The starting design was an antibody Fv set against the helices and loops of the Clostridium immunity protein Imm6. Its third heavy-chain loop lay across the helices, while its light chain met a neighbouring, acid-rich stretch. All structures and binding outcomes here were predicted by computation, and none was measured in an assay.

Target: MIIKLDGICENGKAAVALIMSEITLNSIEQHNTEYKFCRDAIDMCWEWLEGGNVNKYEICSLIANDNKCLADITSNTEDDKLGNKYGTIMISVSYVAWQAYNKENNYHYPQYLEIIDDEYLVELIKDLIEIDKFITEEI

Starting design: VH: EVQLVESGGGLVQPGGSLRLSCAASGFTSSSHFMHWVRQAPGKGLEWVASINTRTGRASYADSVKGRFTISADTSKNTAYLQMNSLRAEDTAVYYCARFIPNTYGFGSHLAYWGQGTLVTVSS VL: DIQMTQSPSSLSASVGDRVTITCRASQSIYGFVAWYQQKPGKAPKLLIYSNRYLQSGVPSRFSGSRSGTDFTLTISSLQPEDFATYYCQQSFEYPLTFGQGTKVEIK

The two are predicted to dock like this:
Amino acid sequence: MIIKLDGICENGKAAVALIMSEITLNSIEQHNTEYKFCRDAIDMCWEWLEGGNVNKYEICSLIANDNKCLADITSNTEDDKLGNKYGTIMISVSYVAWQAYNKENNYHYPQYLEIIDDEYLVELIKDLIEIDKFITEEI
Amino acid sequence: EVQLVESGGGLVQPGGSLRLSCAASGFTSSSHFMHWVRQAPGKGLEWVASINTRTGRASYADSVKGRFTISADTSKNTAYLQMNSLRAEDTAVYYCARFIPNTYGFGSHLAYWGQGTLVTVSS
Amino acid sequence: DIQMTQSPSSLSASVGDRVTITCRASQSIYGFVAWYQQKPGKAPKLLIYSNRYLQSGVPSRFSGSRSGTDFTLTISSLQPEDFATYYCQQSFEYPLTFGQGTKVEIK
């Protein structure tokens, strides 16, 4: 499958990443202890995308934070299948954070965001389930 | 066969220059990051420099900043390390290494390494 | 800069032993840790990334774990091919930094 992102605006690409995180979250049972944190993290990213009062530093705090964060959740999960799902959500949130920096023309990323780019988004799409025709046909 | 091959090492006097090359082949997925890591004889590993080959943005260890320049030629799948004003403490085996993204791992882990090229800086 | 303090610097063990190697970060780095194995005259080989993921082709006797800023590489049953030097690495921020290494030797 060939996935091209040419012609999709940057907000559209962020929406694709969030859709991938929604698909991933739907495969996690709601009683899992980290489900609510993941739900809240994805909701915060949607709020940023929709022009709400969320800044790039708040999105970054979902990824790495001394209190609770996706990097800790992913690295501490012993079940490989569940850990991969948390990791995928973390990568999707990281893509949104990267876009938030770019939208402000701020290219002094935290190091862990420097590895993020559109190729990472393409790989994310390839690894999940087949994306409906509407999204893939816009590429 | 995924390969990273370093070349350009050798013996050079202090103050001299060398240019190292790292040729990549056999990679099926795109990777935009190339790294140089060095190891002095009998010592541990030291990160030297990294480049995002898509954007050209580079980062350097403080010990080499202003003296070393990392660059890449994406048409040849090759990264370079220009080393100027070499010092005895730059003596090391220089490895190139590559991060390969996946959709659940994070951090700049170095999945592939070359076999290294020896640089000796000696009077 | 983030310092990675690795211990012990060397250890002696027998085939079949359980071996643990510890790496302590000087600040929170969450799960941004990788572990490498290096044999004499060879390049390092990635074992563990993101603290917990096993690199393709690495035997399941290798595992990574974490408590706060303390990270542990465990070899559950040491094999003859595991005698090597091991390094941890943080990838949370530049400069990327390695631990000092742990040499695992035959007892």

H: and L: mark the binder's heavy and light chains, each numbered sequentially; residues without a prefix belong to the target.

## Trial 1: H:Arg54 and H:Tyr104

H:Arg54, salt-bridged to Asp117, and H:Tyr104, resting on Asn84 and Gly87, both became Lys. The prediction classed the mutant as roughly affinity-neutral, so the starting design remained the running best. The lysines only grazed Asp117 and Asn84, suggesting that neither original contact was essential.

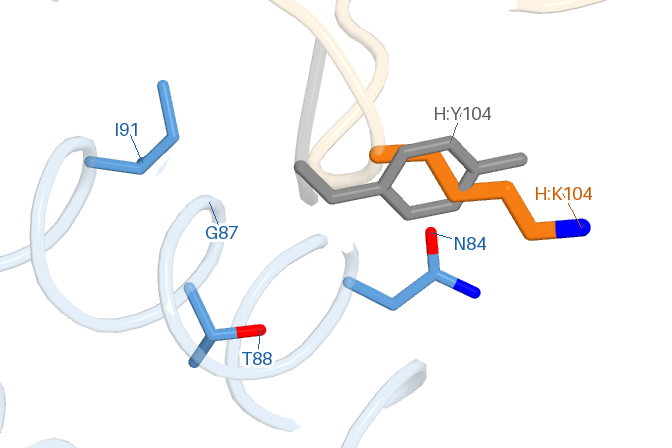
H:Tyr104 to Lys, with the old side chain gray, the new one orange, and target residues Asn84, Gly87, Thr88 and Ile91 blue. Each close-up shows one of several predicted models, with close polar atoms joined by dashes; a bond that most other predictions lack is treated as absent in the text.

## Trial 2: L:Gly31 and L:Asn51

L:Gly31, lightly touching Ala71, Asp72 and Ser75, became Gln, and L:Asn51, brushing Ser75, became His. The variant was predicted to bind far less avidly than the running best. The histidine settled against Ser75, but H:Phe106 exchanged Ala71 and Thr74 for other partners, as though added bulk had displaced it.

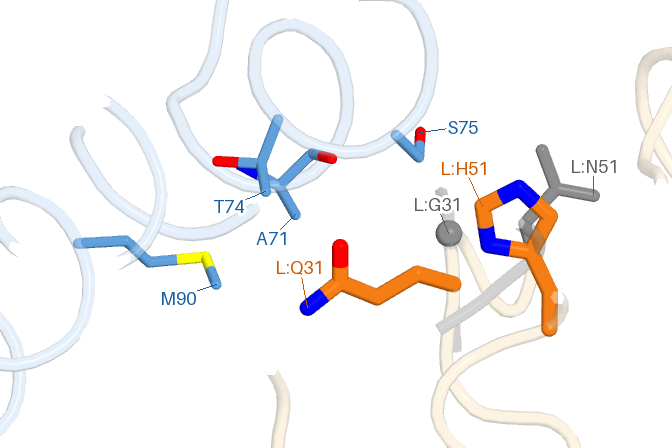
L:Gly31 to Gln and L:Asn51 to His, with Ala71, Thr74, Ser75 and Met90.

## Trial 3: H:Thr103 and L:Phe92

H:Thr103, hydrogen-bonded to Thr88 and Asp127 and lying against Glu123 and Leu124, became Asn. L:Phe92, against Ala64 and Tyr112, became Glu. Introducing both sharply lowered predicted binding. No reliable pose emerged, so new contacts could not explain the loss.

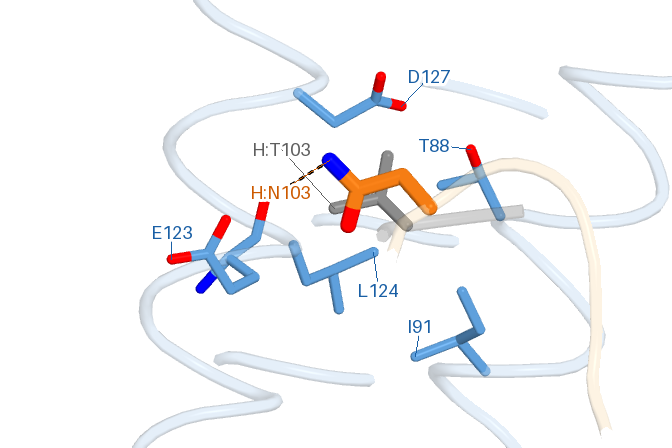
H:Thr103 to Asn, with Thr88, Glu123, Leu124 and Asp127.

## Trial 4: H:Phe99 and L:Tyr53

H:Phe99, against Ile115, became Tyr. L:Tyr53, which met Thr74 and hydrogen-bonded to the Gly83 backbone, became Phe. With these mutations, computed affinity climbed, and the variant became the running best. H:Tyr99 kept Ile115 and gained a hydrogen bond to Tyr120, while L:Phe53 nestled against Thr74, Gly83 and Asn84. The new bond, the altered packing or both may have helped.

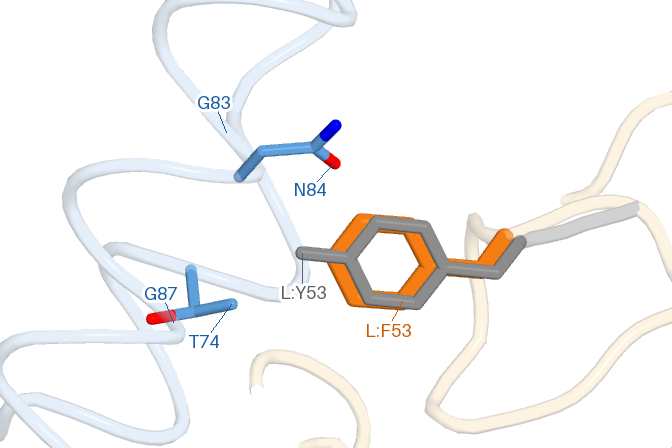
L:Tyr53 to Phe, with Thr74, Gly83 and Asn84.

## Trial 5: L:Ser28 and L:Gly31

L:Ser28, hydrogen-bonded to Asp66, became Val, and L:Gly31, beside Ala71, became Asn. The mutant was predicted to be strongly affinity-reducing and could not be placed with confidence. Valine lacks the bonding hydroxyl, and asparagine may have crowded the target helix.

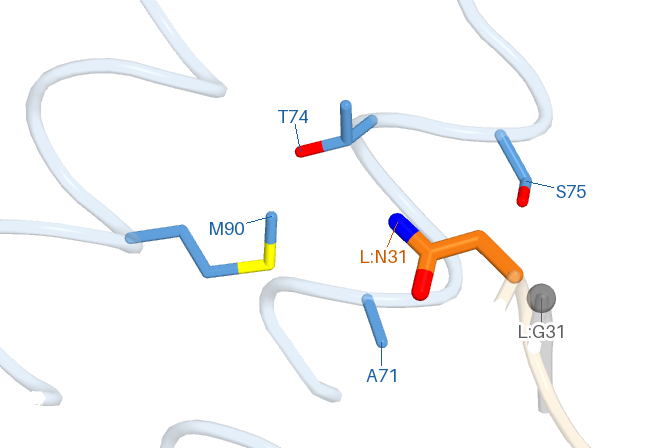
L:Gly31 to Asn, with Ala71, Thr74, Ser75 and Met90.

## Trial 6: H:Tyr104 and L:Phe53

H:Tyr104, on Asn84 and Gly87, became Glu, and L:Phe53, on Thr74, Gly83 and Asn84, reverted to Tyr. This variant was expected to bind much less avidly than the running best. The glutamate found no lasting partner, and the tyrosine only skimmed its patch. Lost packing and added negative charge near an acidic target were plausible causes.

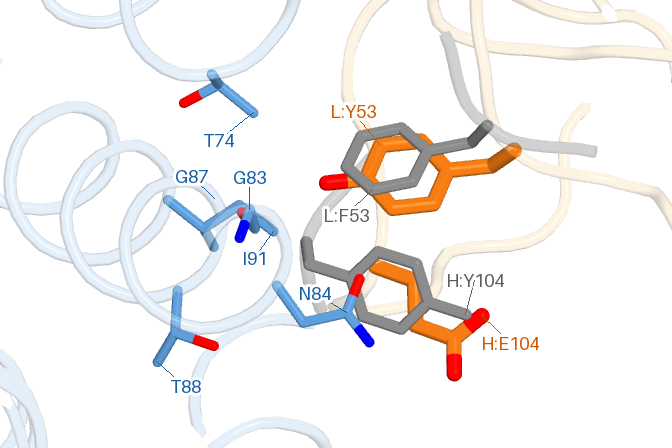
L:Phe53 to Tyr and H:Tyr104 to Glu, with Thr74, Gly83, Asn84 and Gly87.

## Trial 7: H:Tyr104 and L:Gly31

H:Tyr104, on Asn84 and Gly87, became Phe, and L:Gly31, near Ala71 and Ser75, became Ile. Introducing the pair greatly lowered modelled binding and left the pose uncertain. Since phenylalanine preserved the ring, the bulky isoleucine seemed the likelier cause, though it was not tested alone.

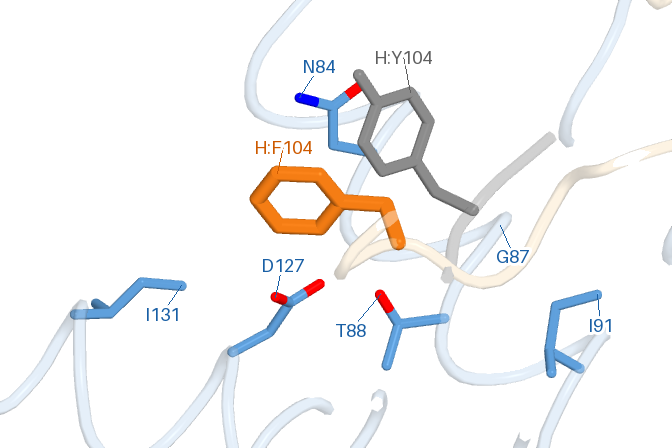
H:Tyr104 to Phe, laid onto the earlier design's pose, with Asn84, Gly87 and Thr88.

## Trial 8: H:Ser108 and L:Ser50

H:Ser108, hydrogen-bonded to Gln111, became His, and L:Ser50, just reaching Ser75, became Asp. With both in place, predicted affinity fell steeply. The histidine met Ile115 and bonded to the Gln111 backbone, while the aspartate still only brushed Ser75. H:Phe106 left Ala71 and Thr74, and L:Ser28 lost its bond to Asp66, suggesting a costly wider shift.

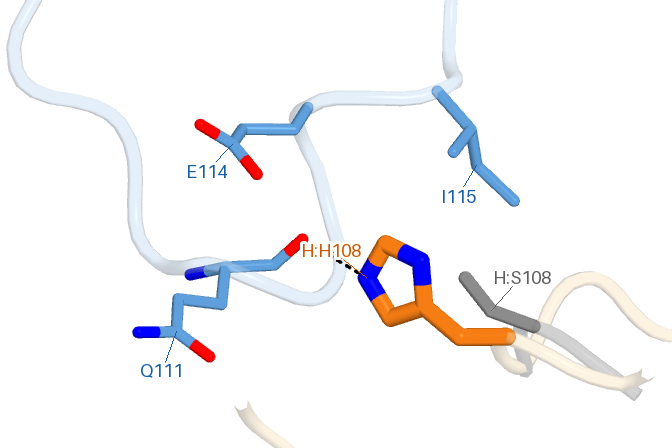
H:Ser108 to His, with Gln111, Glu114 and Ile115.

## Trial 9: H:Tyr104 and L:Tyr30

H:Tyr104, on Asn84 and Gly87, became Ser. L:Tyr30, which covered Ala64, Asn65, Cys69 and Asp72 and hydrogen-bonded to Asp66, became Thr. The computed classification was strongly affinity-reducing, with no dependable pose. Two short side chains probably could not replace the broad surfaces of two rings.

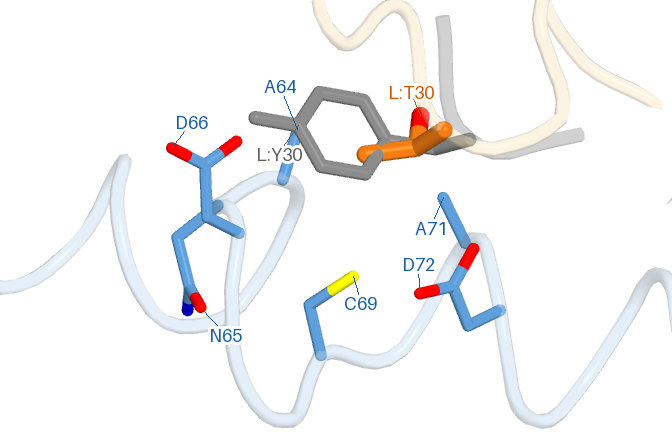
L:Tyr30 to Thr, with Ala64, Asn65, Asp66, Cys69 and Asp72.

## Trial 10: L:Asn51 and L:Tyr94

L:Asn51, hydrogen-bonded to the Ser75 backbone in the running best, became Gly, and L:Tyr94, against Gln111, became Lys. The variant was predicted to bind less avidly. The lysine kept Gln111 and formed a salt bridge with Glu114, but the glycine made no stable contact, and L:Arg52 lost its packing against Thr77 and its bond to Glu78. These losses apparently outweighed the new bridge.

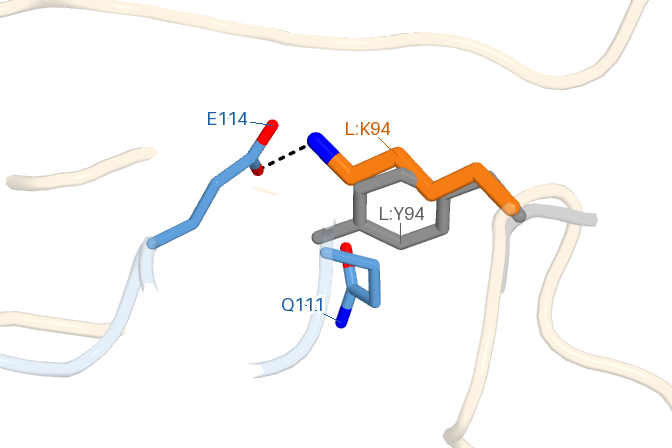
L:Tyr94 to Lys, with Gln111 and Glu114.

## Trial 11: L:Phe32 and L:Glu93

L:Phe32, against Tyr112, became Leu, and L:Glu93, grazing Gln111, became Trp. Introducing them lowered predicted binding severely, and the complex had no trustworthy arrangement. Either a lost aromatic pairing or the bulk of tryptophan could have been responsible.

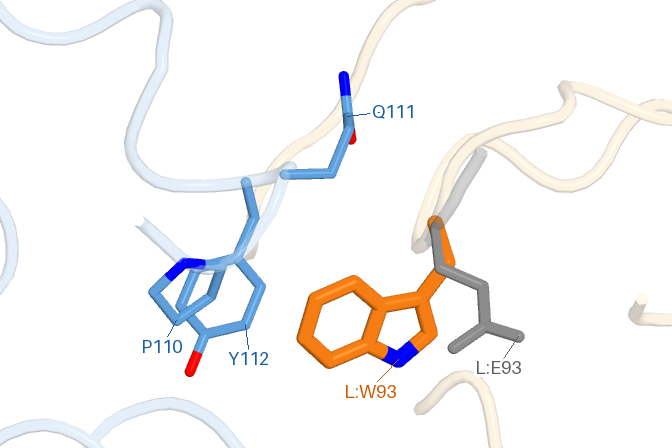
L:Glu93 to Trp, laid onto the earlier design's pose, with Pro110, Gln111 and Tyr112.

## Trial 12: L:Gly31 and L:Arg52

L:Gly31, beside Ala71, became Ser. L:Arg52, which lay on Ser75, bonded to the Thr77 and Glu78 backbones and paired with Asp80, became Trp. Here computed affinity dropped sharply, and the pose was unresolved. Tryptophan presumably could not reproduce arginine's polar network, although the serine may also have contributed.

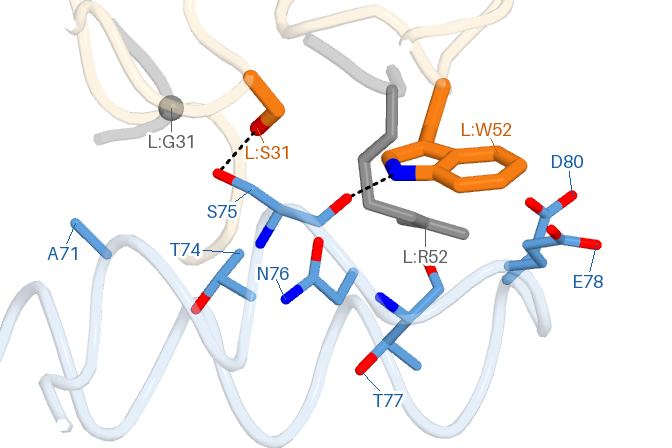
L:Arg52 to Trp and L:Gly31 to Ser, with Ala71, Ser75, Thr77, Glu78 and Asp80.

## Trial 13: H:Pro101 and L:Gly31

H:Pro101, against Tyr120, became Phe, and L:Gly31, close to Asp72, became Glu. The prediction classed this mutant as strongly affinity-reducing and gave no reliable placement. Removing proline may have loosened the heavy-chain loop, while glutamate may have met crowding or repulsion.

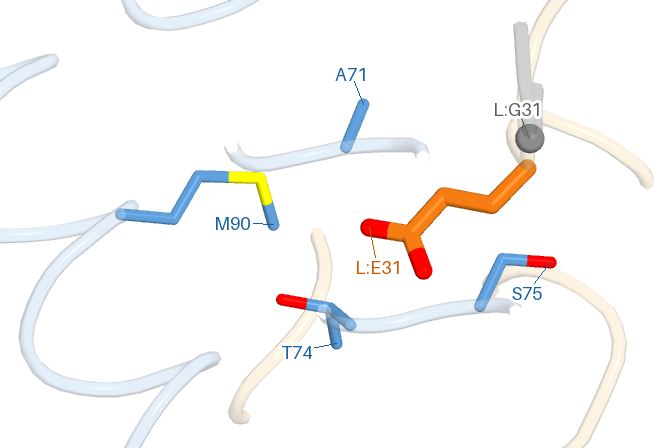
L:Gly31 to Glu, with Ala71, Thr74, Ser75 and Met90.

## Trial 14: H:Tyr104 and L:Phe53

H:Tyr104, on Asn84 and Gly87, became Lys, and L:Phe53, on Thr74, Gly83 and Asn84, became Tyr. The variant was expected to bind less avidly than the running best. The tyrosine regained its Gly83 bond, but the lysine made only glancing contacts. The loss was smaller than in trial 6, which differed only in having H:Glu104, perhaps because this acidic target tolerated positive charge better.

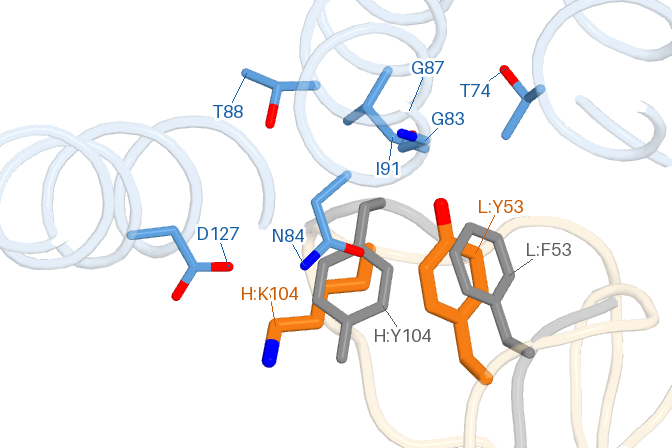
L:Phe53 to Tyr and H:Tyr104 to Lys, with Thr74, Gly83, Asn84 and Gly87.

## Trial 15: L:Gly31 and L:Tyr94

L:Gly31, near Ala71 and Ser75, became Gln, and L:Tyr94, against Gln111, became Asp. Introducing both greatly lowered modelled binding, leaving no credible pose. Crowding by glutamine, or an acid placed near Glu114, might have been the cause.

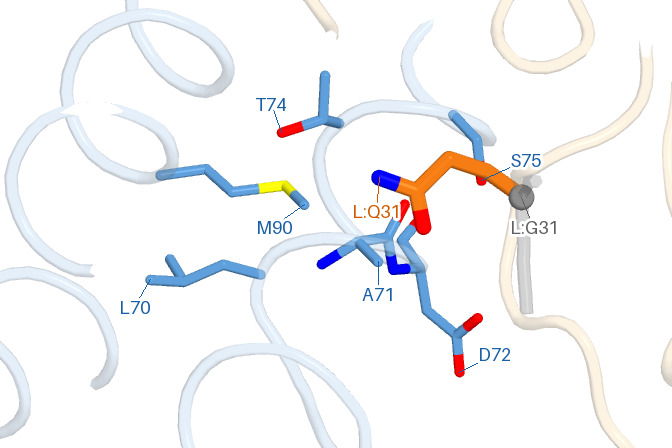
L:Gly31 to Gln, laid onto the earlier design's pose, with Ala71, Asp72, Thr74 and Ser75.

## Trial 16: H:Arg54 and H:Tyr104

H:Arg54, paired with Asp117, became Lys, and H:Tyr104, on Asn84 and Gly87, became Glu. With these mutations, predicted affinity fell. The lysine lost Asp117, and the glutamate lay against Asn84 alone. The contrast with trial 1 again pointed to the negative charge, although the running best had changed in between.

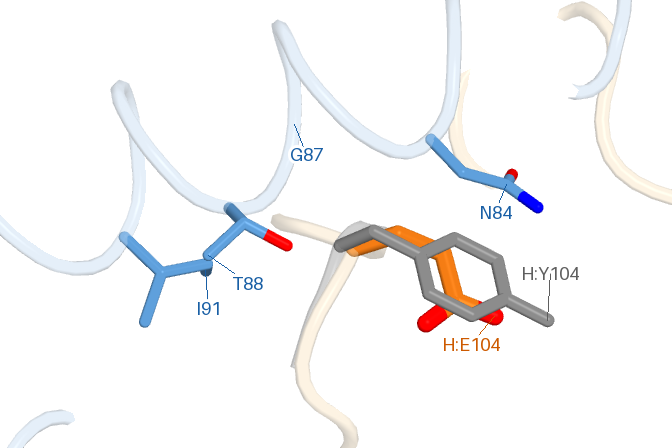
H:Tyr104 to Glu, with Asn84, Gly87, Thr88 and Ile91.

## Trial 17: H:Phe33 and H:Ser108

H:Phe33, against Glu114 and Ile115, became Ile, and H:Ser108, hydrogen-bonded to Gln111, became Asn. The mutant was predicted to be affinity-enhancing and became the running best. The isoleucine kept both partners, and the asparagine traded the Gln111 bond for contact with Ile115. Nearby, H:His32 now met Ile115 and bonded to the Glu114 backbone. Together, the mutations may have let the heavy chain fit this loop more closely.

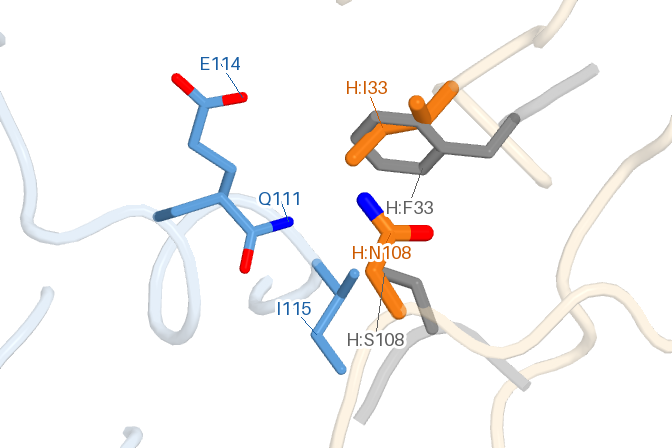
H:Phe33 to Ile and H:Ser108 to Asn, with Gln111, Glu114 and Ile115.

## The final design

The overall best came from trial 17 and carried H:Phe33 to Ile, H:Phe99 to Tyr, H:Ser108 to Asn and L:Tyr53 to Phe. It was predicted to bind far better than the start, through a confidently modelled interface in which H:Tyr99 now bonded to the Ile115 backbone and rested against Tyr120.

Final design: VH: EVQLVESGGGLVQPGGSLRLSCAASGFTSSSHIMHWVRQAPGKGLEWVASINTRTGRASYADSVKGRFTISADTSKNTAYLQMNSLRAEDTAVYYCARYIPNTYGFGNHLAYWGQGTLVTVSS VL: DIQMTQSPSSLSASVGDRVTITCRASQSIYGFVAWYQQKPGKAPKLLIYSNRFLQSGVPSRFSGSRSGTDFTLTISSLQPEDFATYYCQQSFEYPLTFGQGTKVEIK

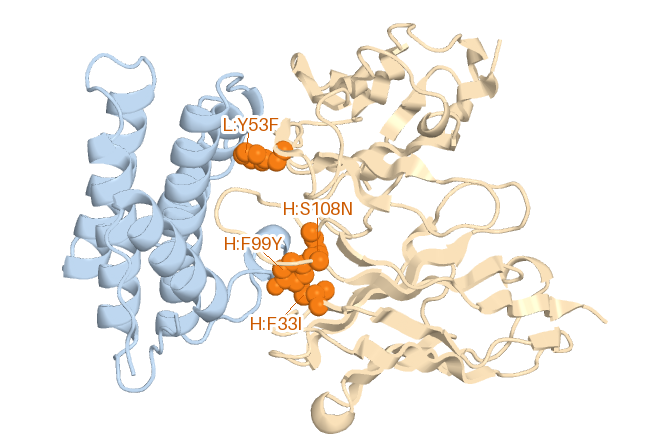
The final complex, with the target pale blue, the binder pale orange and the side chains that differ from the start as orange spheres.

## What Imm6 asked of a binder

The predictions favored close packing around Ile115 by H:His32, H:Ile33, H:Tyr99 and H:Asn108, with hydrogen bonds to that loop's backbone. Along the helices, they favored compact H:Pro101 and H:Thr103 beside rings at H:Phe106 and L:Phe53. Further aromatics covered the Ala64 loop (L:Tyr30) and Tyr112 (L:Phe32 and L:Phe92), while L:Arg52 and L:Arg66 answered the charges of Asp80 and Asp72.

They disfavored stripping these rings or disturbing the bonds of L:Asn51 and L:Arg52. Every variant that added an acid or gave L:Gly31 a side chain also fared worse. Because mutations always came in pairs, these preferences remained largely inferences, but they pointed to a binder with aromatic packing, positive charge opposite the target's acids, and glycine where the light chain passed Ala71.